The surface this minibinder covers on its target, a DNA-directed DNA polymerase or one domain of it, runs across several helices, a short strand and the loop at the end of the chain. Every structure and binding effect described here is a computed prediction, and none is an experimental finding.

The target sequence is: MIKLAATDIETNGLYFDVNLFHCAWIVEPLTGKRFGFRPDQLKEYVEKLMTYDILIGHNVIDYDFPTIKKLCPGFECPAVFDTLVLSRMLEPDRPQGHSLKSWGVALGLLKGDYGEQEDAWDVFTEDMYVYCERDVDVTVLLYKHLCEKAGFDWQNPPSNTFKF

The binder starts, at 67 residues, as: MKSVYSQSFKRKGREVDVRVEIDRERRRIVVEVEVDGERRRKEAELSPSENLGKQIADMVLSILAQQ

Predicted starting complex, target first:
């Protein structure tokens, strides 16, 4: 059985400026198991990620995984399924765009006012933790939706590679 | 060393296989697309400001539009 994990992170900045991990969530689409990680649990998060065969995330090849590698150089990234890349390839002219929020609204998980975000990224907040978990839930739905559109069984996606 | 990303999907009833090579040191990106055994390739400068996923998708679609 392929071990799948959907994941998302929150940090204190964009890739160039980032130096602090705030939180992350993992959701296993096959089992429904959920794992949350707080600021002092970066090592535990990275170790857990490496137990999976395929990591699923939105824009993770451009942000999340390069950022994790920067913050924890021992990270050896498993195979990757990036939902932003596939969304852009399958629906290049999508009028709602390709943001996780726009997909969350379209797939019925998010309400139109979900976009209330905290304005300060310099400190960890419980709201970040809650939003991070919800974003992973959207990512799981989007992954399954995109697999259907792309002609994949979401339980057995094609093997992808990603190396830094 | 180059970064490599690959992705497969179906489009218009055909399997499309995408392979991307990213050389951040030389600031180069290569996209190869295979459909029905025909392989086409496009190479460009890695954008300093554009989202990587967007650049990948634009290059893939550009190759597919050359039919």
């Amino acid at each position: 059985m392929i071990k799948l994990a959907a994941t998302d992170i929150e940090t204190n900045g964009l890739y160039f400026d980032v130096n602090l991990f705030h939180c992350a969530w993992i959701v296993e689409p096959l089992t429904g198991k959920r794992f949350g990680f707080r600021p002092d649990q970066l090592k535990e998060y990275v170790e857990k990620l490496m137990t999976y065969d395929i990591l699923i995330g939105h824009n993770v090849i451009d942000y999340d995984f390069p950022t994790i590698k920067k913050l924890c150089p021992g990270f050896e990234c498993p195979a990757v399924f990036d939902t932003l890349v596939l969304s852009r390839m399958l629906e290049p002219d999508r009028p709602q765009g390709h943001s996780l929020k726009s997909w969350g609204v379209a797939l019925g998980l998010l309400k139109g006012d979900y976009g209330e975000q905290e304005d300060a990224w310099d400190v960890f907040t419980e709201d970040m933790y809650v939003y991070c978990e919800r974003d992973v839930d959207v990512t799981v739905l989007l992954y399954k939706h995109l697999c259907e559109k792309a002609g994949f069984d979401w339980q057995n996606p094609p093997s992808n590679t990603f190396k830094f | 060393m180059k970064s490599v990303y690959s992705q497969s999907f179906k489009r218009k009833g055909r399997e499309v296989d995408v392979r991307v090579e990213i050389d951040r040191e030389r600031r180069r990106i290569v996209v190869e697309v295979e459909v029905d055994g025909e392989r086409r390739r496009k190479e460009a400068e890695l954008s300093p400001s554009e989202n990587l996923g967007k650049q990948i998708a634009d290059m893939v679609l550009s190759i597919l539009a050359q039919q």

At the outset, the binder's first strand and its helix face the target. Each candidate adds binder mutations to the best design so far and is compared with it.

What do S3M, S6E, S8K and K10H do to target engagement? Along the first strand, S3 grazes target K163 and F164, S6 grazes target N160 and T161, S8 rests on target F152 and P158, and K10 pairs backbones with target A150.

Engagement is predicted to strengthen, and all four are kept. M3 lies against target P66, F162 and F164, and E6 pairs backbones with target T161. The K8 backbone bonds to target N160, while H10 adds a hydrogen bond to target A150. Better nonpolar cover and strand pairing probably help, though no mutation can be singled out.

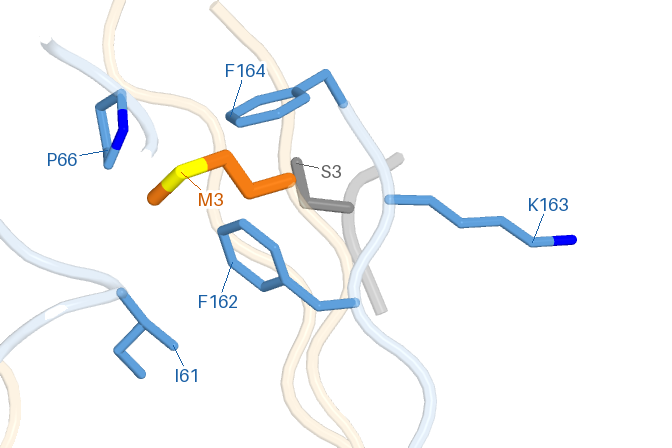
S3M is shown near target P66, F162 and F164, with the old side chain gray, the new one orange and target residues blue. Only one of the repeated predictions is pictured each time, with dashes for its possible hydrogen bonds; a bond that most other predictions lack is treated as absent in the text.

How does G53S affect binding strength? This helix glycine only brushes target V85 and R88.

Predicted strength increases, so the serine stays. It nestles against target L84 and V85 and hydrogen-bonds to target R88, although binder N51 loses its bond to target N59. A small polar side chain seems to fill space that glycine leaves empty.

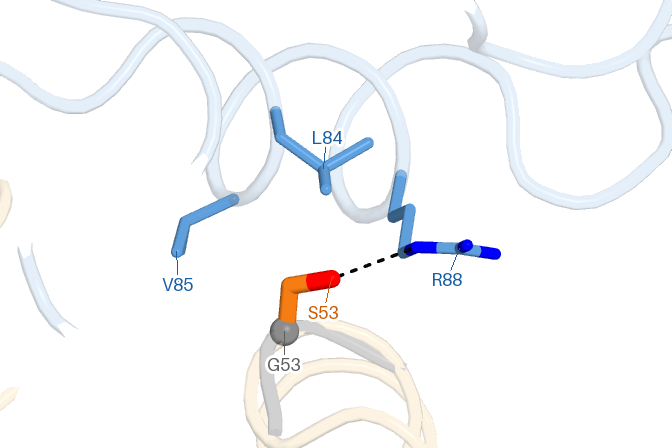
G53S is shown with target L84, V85 and R88.

Is binding stronger or weaker with E6N and H10Y? Both strand residues pair backbones with the target and hydrogen-bond further, E6 to target T161 and H10 to target A150.

Neither: it is predicted to be about equal, and the candidate is set aside. N6 preserves the bonds to target T161. Y10 keeps its backbone pairing and trades the extra bond for contact with target G151. Backbone bonds may matter more here than side-chain identity.

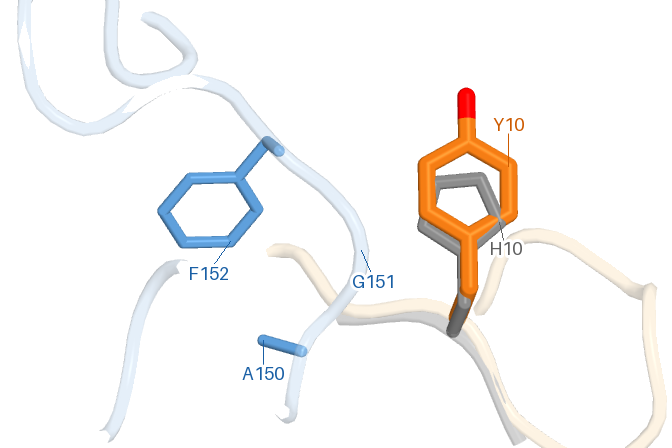
H10Y appears beside target A150, G151 and F152.

Does the binder attach better after K2R, Y5R and H10F? K2 skims target K163 and F164, and H10 bonds to target A150. Y5 sits among target I61, V80, V85 and F162, hydrogen-bonding to the backbone of target D82.

No, it is predicted to attach far less well, and the candidate is dropped. No reliable bound arrangement emerges. Placing charged arginine in tyrosine's largely nonpolar site is a plausible cause, though it is not tested alone.

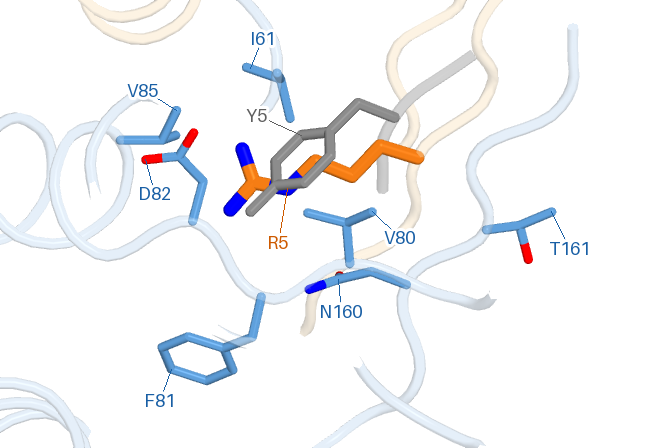
Y5R is drawn among target I61, V80, D82 and V85.

What follows for engagement from V4T and K8V? In the strand, V4 pairs backbones with target K163, and K8 leans on target P158.

Weaker engagement is predicted, so neither is kept. Both contacts survive, but binder E6 loses its backbone bond to target T161. The strand may sit less well, although the mutated residues' own contacts do not explain why.

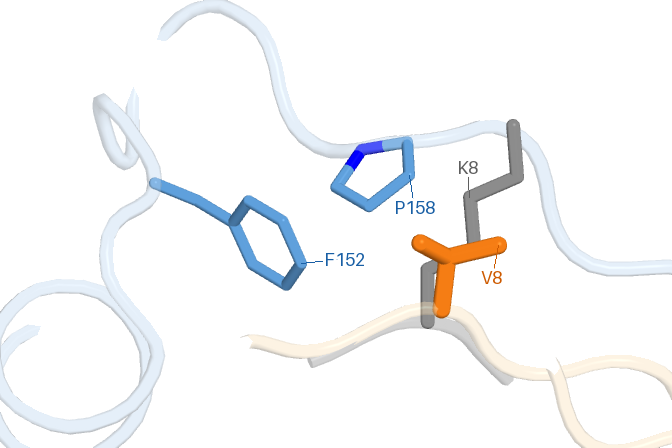
K8V is shown with target F152 and P158.

What is the impact of F9N and N51H on binding strength? Strand residue F9 covers target L86, M89, L90, A150 and F152, while loop residue N51 lightly touches target N59, D62, L84 and R88.

Computed strength decreases, and the pair is discarded. N9 retains only target M89, H51 stays marginal, and binder Q7 loses target L86 and M89. Asparagine is probably too short and polar for this greasy patch.

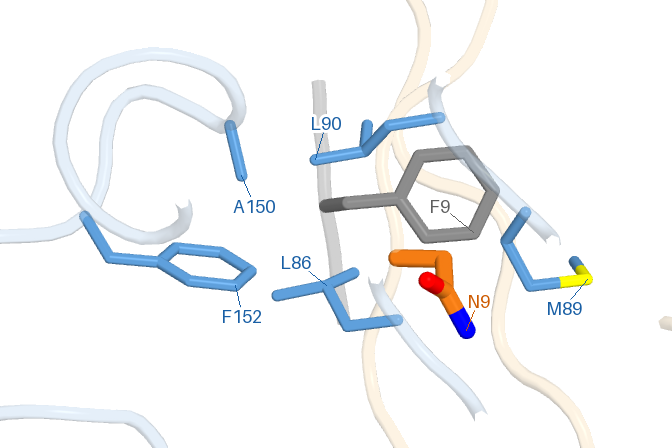
F9N appears with target L86, M89, L90 and F152.

Which word fits binding after K8R, H10R and A57I, stronger or weaker? K8 touches target P158, H10 bonds to target A150, and A57 in the helix meets target R88 and M89.

Weaker, by prediction, so the best design so far stands. I57 keeps alanine's partners, but R8 makes only glancing contact, R10 makes none that lasts, and binder Y5 loses its bond to target D82. The arginines or the bulkier helix residue could be unsettling the strand.

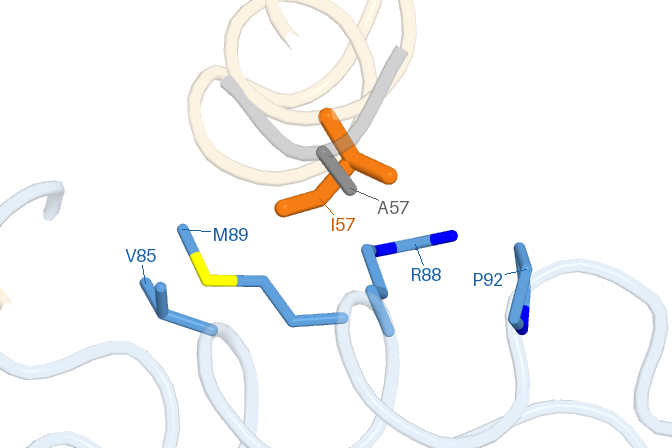
A57I is shown beside target V85, R88, M89 and P92.

Do V4I, N51R and S53W help the binder attach? V4 pairs with target K163, N51 hovers near target D62 and R88, and S53 fits against target L84 and V85 while bonding to target R88.

No, modelled attachment is much poorer, and none is retained. The binder cannot be placed with confidence. Tryptophan may overfill the space serine occupies, and arginine near target R88 could add repulsion.

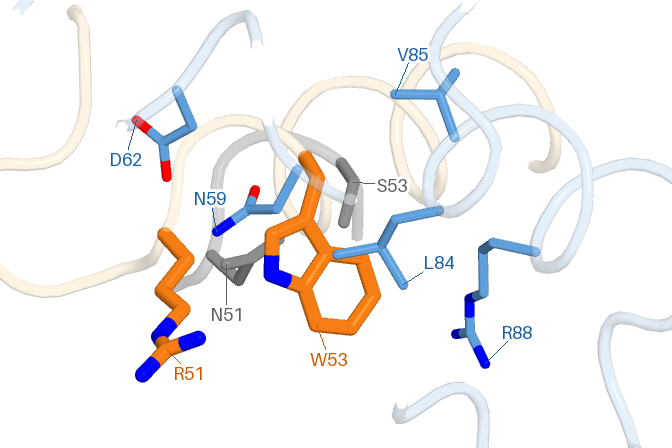
S53W and N51R are drawn with target D62, L84, V85 and R88.

What does K8L mean for engagement? The strand lysine lies against target P158.

Essentially no change is predicted, and lysine remains. Leucine touches the same proline, while binder V18 replaces binder Q7 as a contact for target M89. The positive charge at this position appears dispensable.

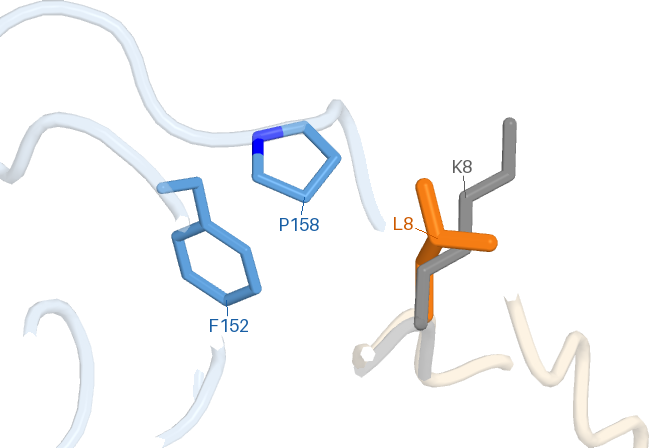
K8L is shown near target F152 and P158.

How does binding strength respond to R24M? This loop arginine forms a salt bridge with target D62.

Predicted strength falls, so arginine stays. Methionine finds no lasting partner, and binder Y5 and Q7 each lose some contact. Since this mutation comes alone, the missing charge pair is the likely explanation.

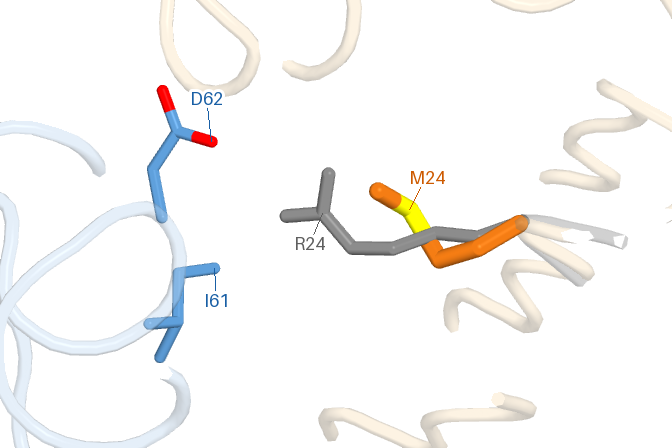
R24M appears beside target I61 and D62.

Stronger or weaker with M1Y, Y5Q, E6H and H10F? M1, at the binder's tip, touches target P66 and F164. Y5 fills the site around target I61, V80 and F162, while E6 and H10 bond to target T161 and A150, respectively.

Far weaker in the model, and the candidate is rejected. Q5 holds only target V85, and H6 loses the bonds to target T161. Y1 meets target K69, and F10 keeps its backbone pairing. Binder V4 switches partner from target K163 to target V80, suggesting that the strand shifts, perhaps for want of its tyrosine.

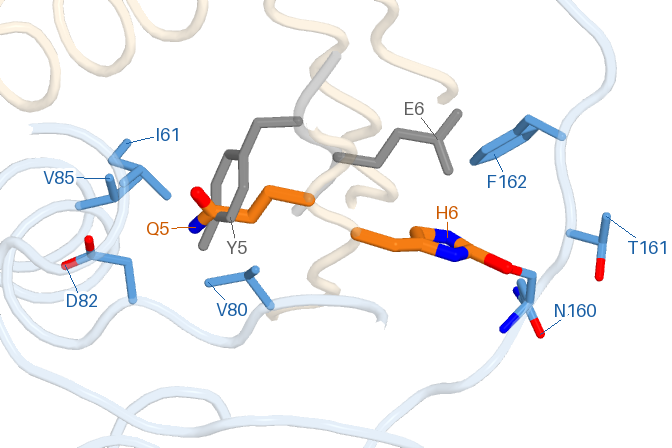
Y5Q and E6H are shown with target I61, V80, V85, T161 and F162.

Is attachment better after E15Y, S47D and N51S? E15 in the second strand and S47 in a loop have no persistent target contact, and N51 just grazes target N59, D62, L84 and R88.

Yes, better attachment is predicted, and all three carry forward. Y15 reaches target F152, D47 stays clear of the target, and S51 merely brushes target R88. Binder K8 also gains a bond to the backbone of target S159. The new aromatic contact is a plausible contributor, but its effect is not isolated.

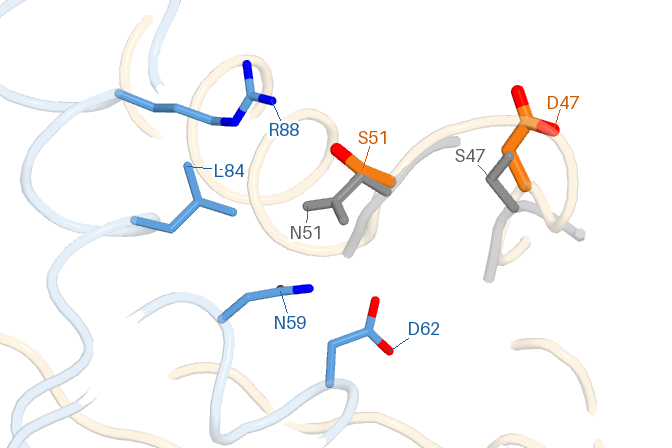
N51S and S47D appear with target N59, D62, L84 and R88.

What happens to engagement with Y5E and F9L? Y5 lies among target I61, V80, V85 and F162 and bonds to target D82, while F9 covers target L86, M89, L90 and F152.

Much weaker engagement is predicted, and both are dropped. The model settles on no dependable complex. Glutamate probably suits a nonpolar site beside acidic target D82 poorly, and leucine's share cannot be separated.

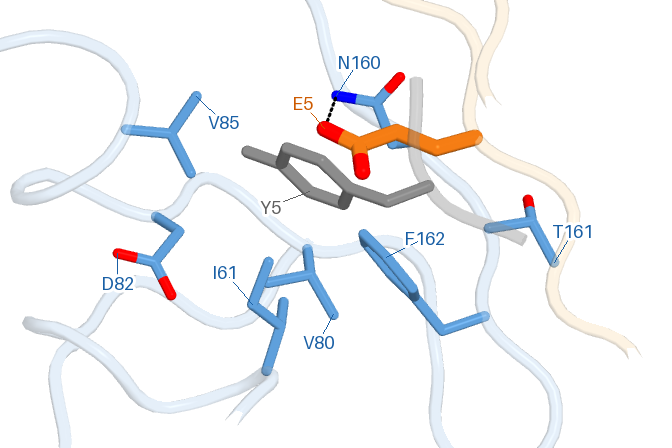
Y5E is drawn among target I61, V80, D82 and F162.

How do F9M and V60A bear on binding strength? F9 spans target L86, M89, L90 and F152, and V60 in the helix also touches target M89.

Computed strength rises, making this the best design so far. M9 keeps those partners except target F152, and A60 still meets target M89. Binder R11 gains contact with target L90, as do binder A57 and L61 with target M89. A flexible nonpolar chain and a smaller helix residue may together allow a closer fit.

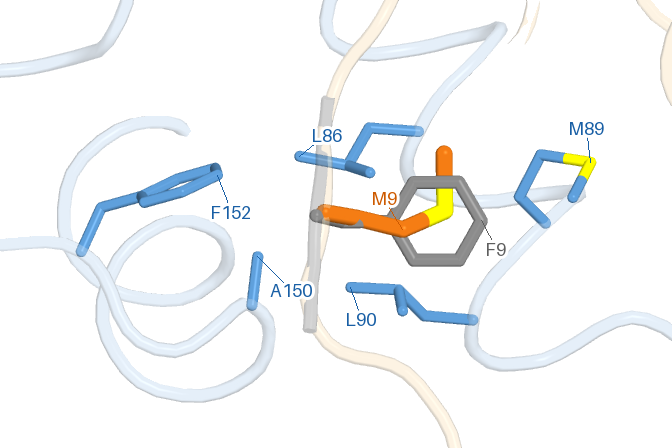
F9M is shown with target L86, M89, L90 and F152.

Does V4T alone make binding stronger or weaker? The strand valine pairs backbones with target K163.

Neither: predicted binding is about equal, and valine is retained. Threonine preserves the pairing, as expected of a backbone bond, though binder E6 loses some contact with target T161. This hints that K8V contributes to the earlier loss with V4T, but the surrounding design differs.

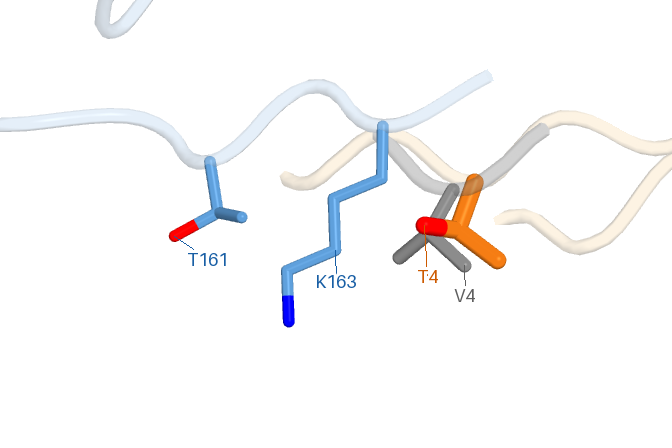
V4T appears beside target T161 and K163.

Does the binder hold on better with M1L, Q7E and S51Q? M1 touches target F164, strand residue Q7 rests on target V85 and L86, and S51 skims target R88.

No, it is expected to hold less well, and the candidate is set aside. L1 adds target P66, E7 adds target N160, and Q51 bonds to target R88. However, binder K8, M9 and Y15 lose target S159, L90 and F152, respectively. Those losses, or a charge placed against nonpolar residues, may outweigh the gains.

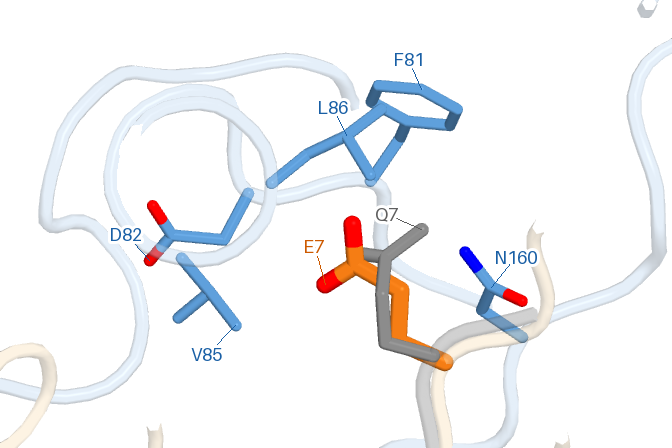
Q7E is shown with target D82, V85, L86 and N160.

What is the consequence for engagement of V4Y, Y5L, S53F and K54D? V4 pairs with target K163, and Y5 occupies its site by target D82. In the helix, S53 meets target L84, V85 and R88, and K54 lies along target R88.

Engagement is predicted to be far weaker, and none is adopted. With no trustworthy placement, there are no new contacts to read. Losing tyrosine's ring and hydroxyl, or crowding the serine site, could each be responsible.

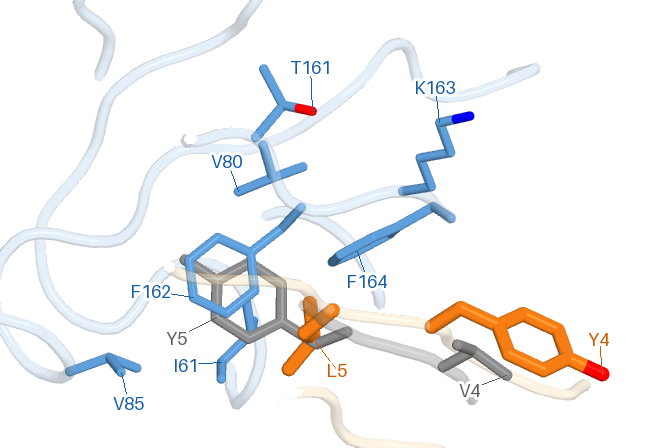
Y5L and V4Y are drawn with target I61, V80, F162 and K163.

How does binding strength change with E6N, R24E, S53Y and K54M? E6 bonds to target T161, R24 pairs with target D62, S53 sits against target L84 and V85, and both S53 and K54 contact target R88.

Predicted strength drops sharply, and the candidate is discarded. No convincing bound structure results. E24 may repel target D62, and Y53 is probably too large, whereas E6N is tolerated in an earlier candidate.

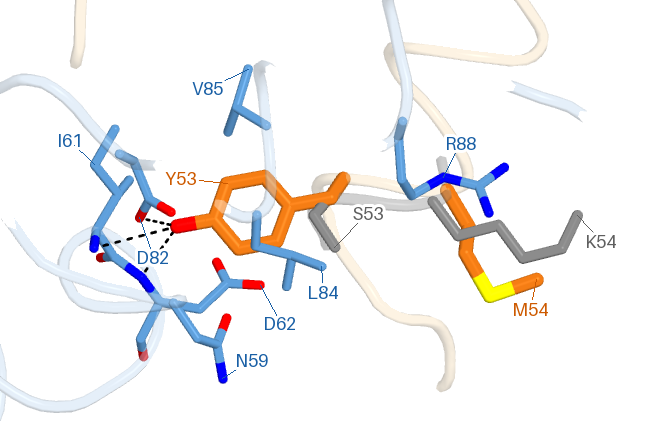
S53Y and K54M appear with target D62, L84, V85 and R88.

The best design overall is the one completed by F9M and V60A. It also carries S3M, S6E, S8K, K10H, E15Y, S47D, N51S and G53S, and is predicted to bind far better than the start.

Its sequence is: MKMVYEQKMHRKGRYVDVRVEIDRERRRIVVEVEVDGERRRKEAELDPSESLSKQIADMALSILAQQ

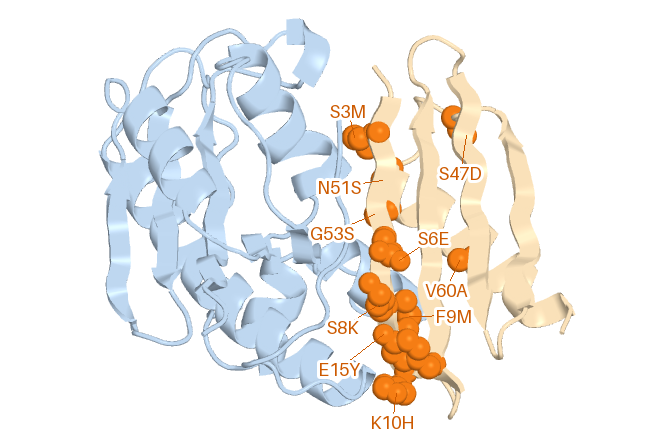
The whole final complex shows the target in pale blue and the binder in pale orange, with side chains that differ from the start as orange spheres.

What does this target want from a binder? The predictions favor a strand whose backbone pairs at binder positions 4, 6 and 10 with target K163, T161 and A150, with some freedom in those side chains. They favor tyrosine at binder position 5, its ring among target I61, V80, V85 and F162, with a hydrogen bond to target D82. Binder position 9 suits a sizeable nonpolar residue, methionine or phenylalanine, over target L86, M89 and L90. Binder M3 and Y15 extend the cover to target F164 and F152, though neither is tested alone.

Away from the strands, the predictions favor serine at binder position 53 beside target R88, alanines at 57 and 60 over target M89, and arginine at 24 opposite target D62. They disfavor removing that salt bridge, and candidates with asparagine at binder position 9 or glutamate at 7 also lose ground. Above all, they argue against replacing binder Y5 or putting an aromatic residue at 53: every such candidate, always with other mutations alongside, is predicted to bind far worse.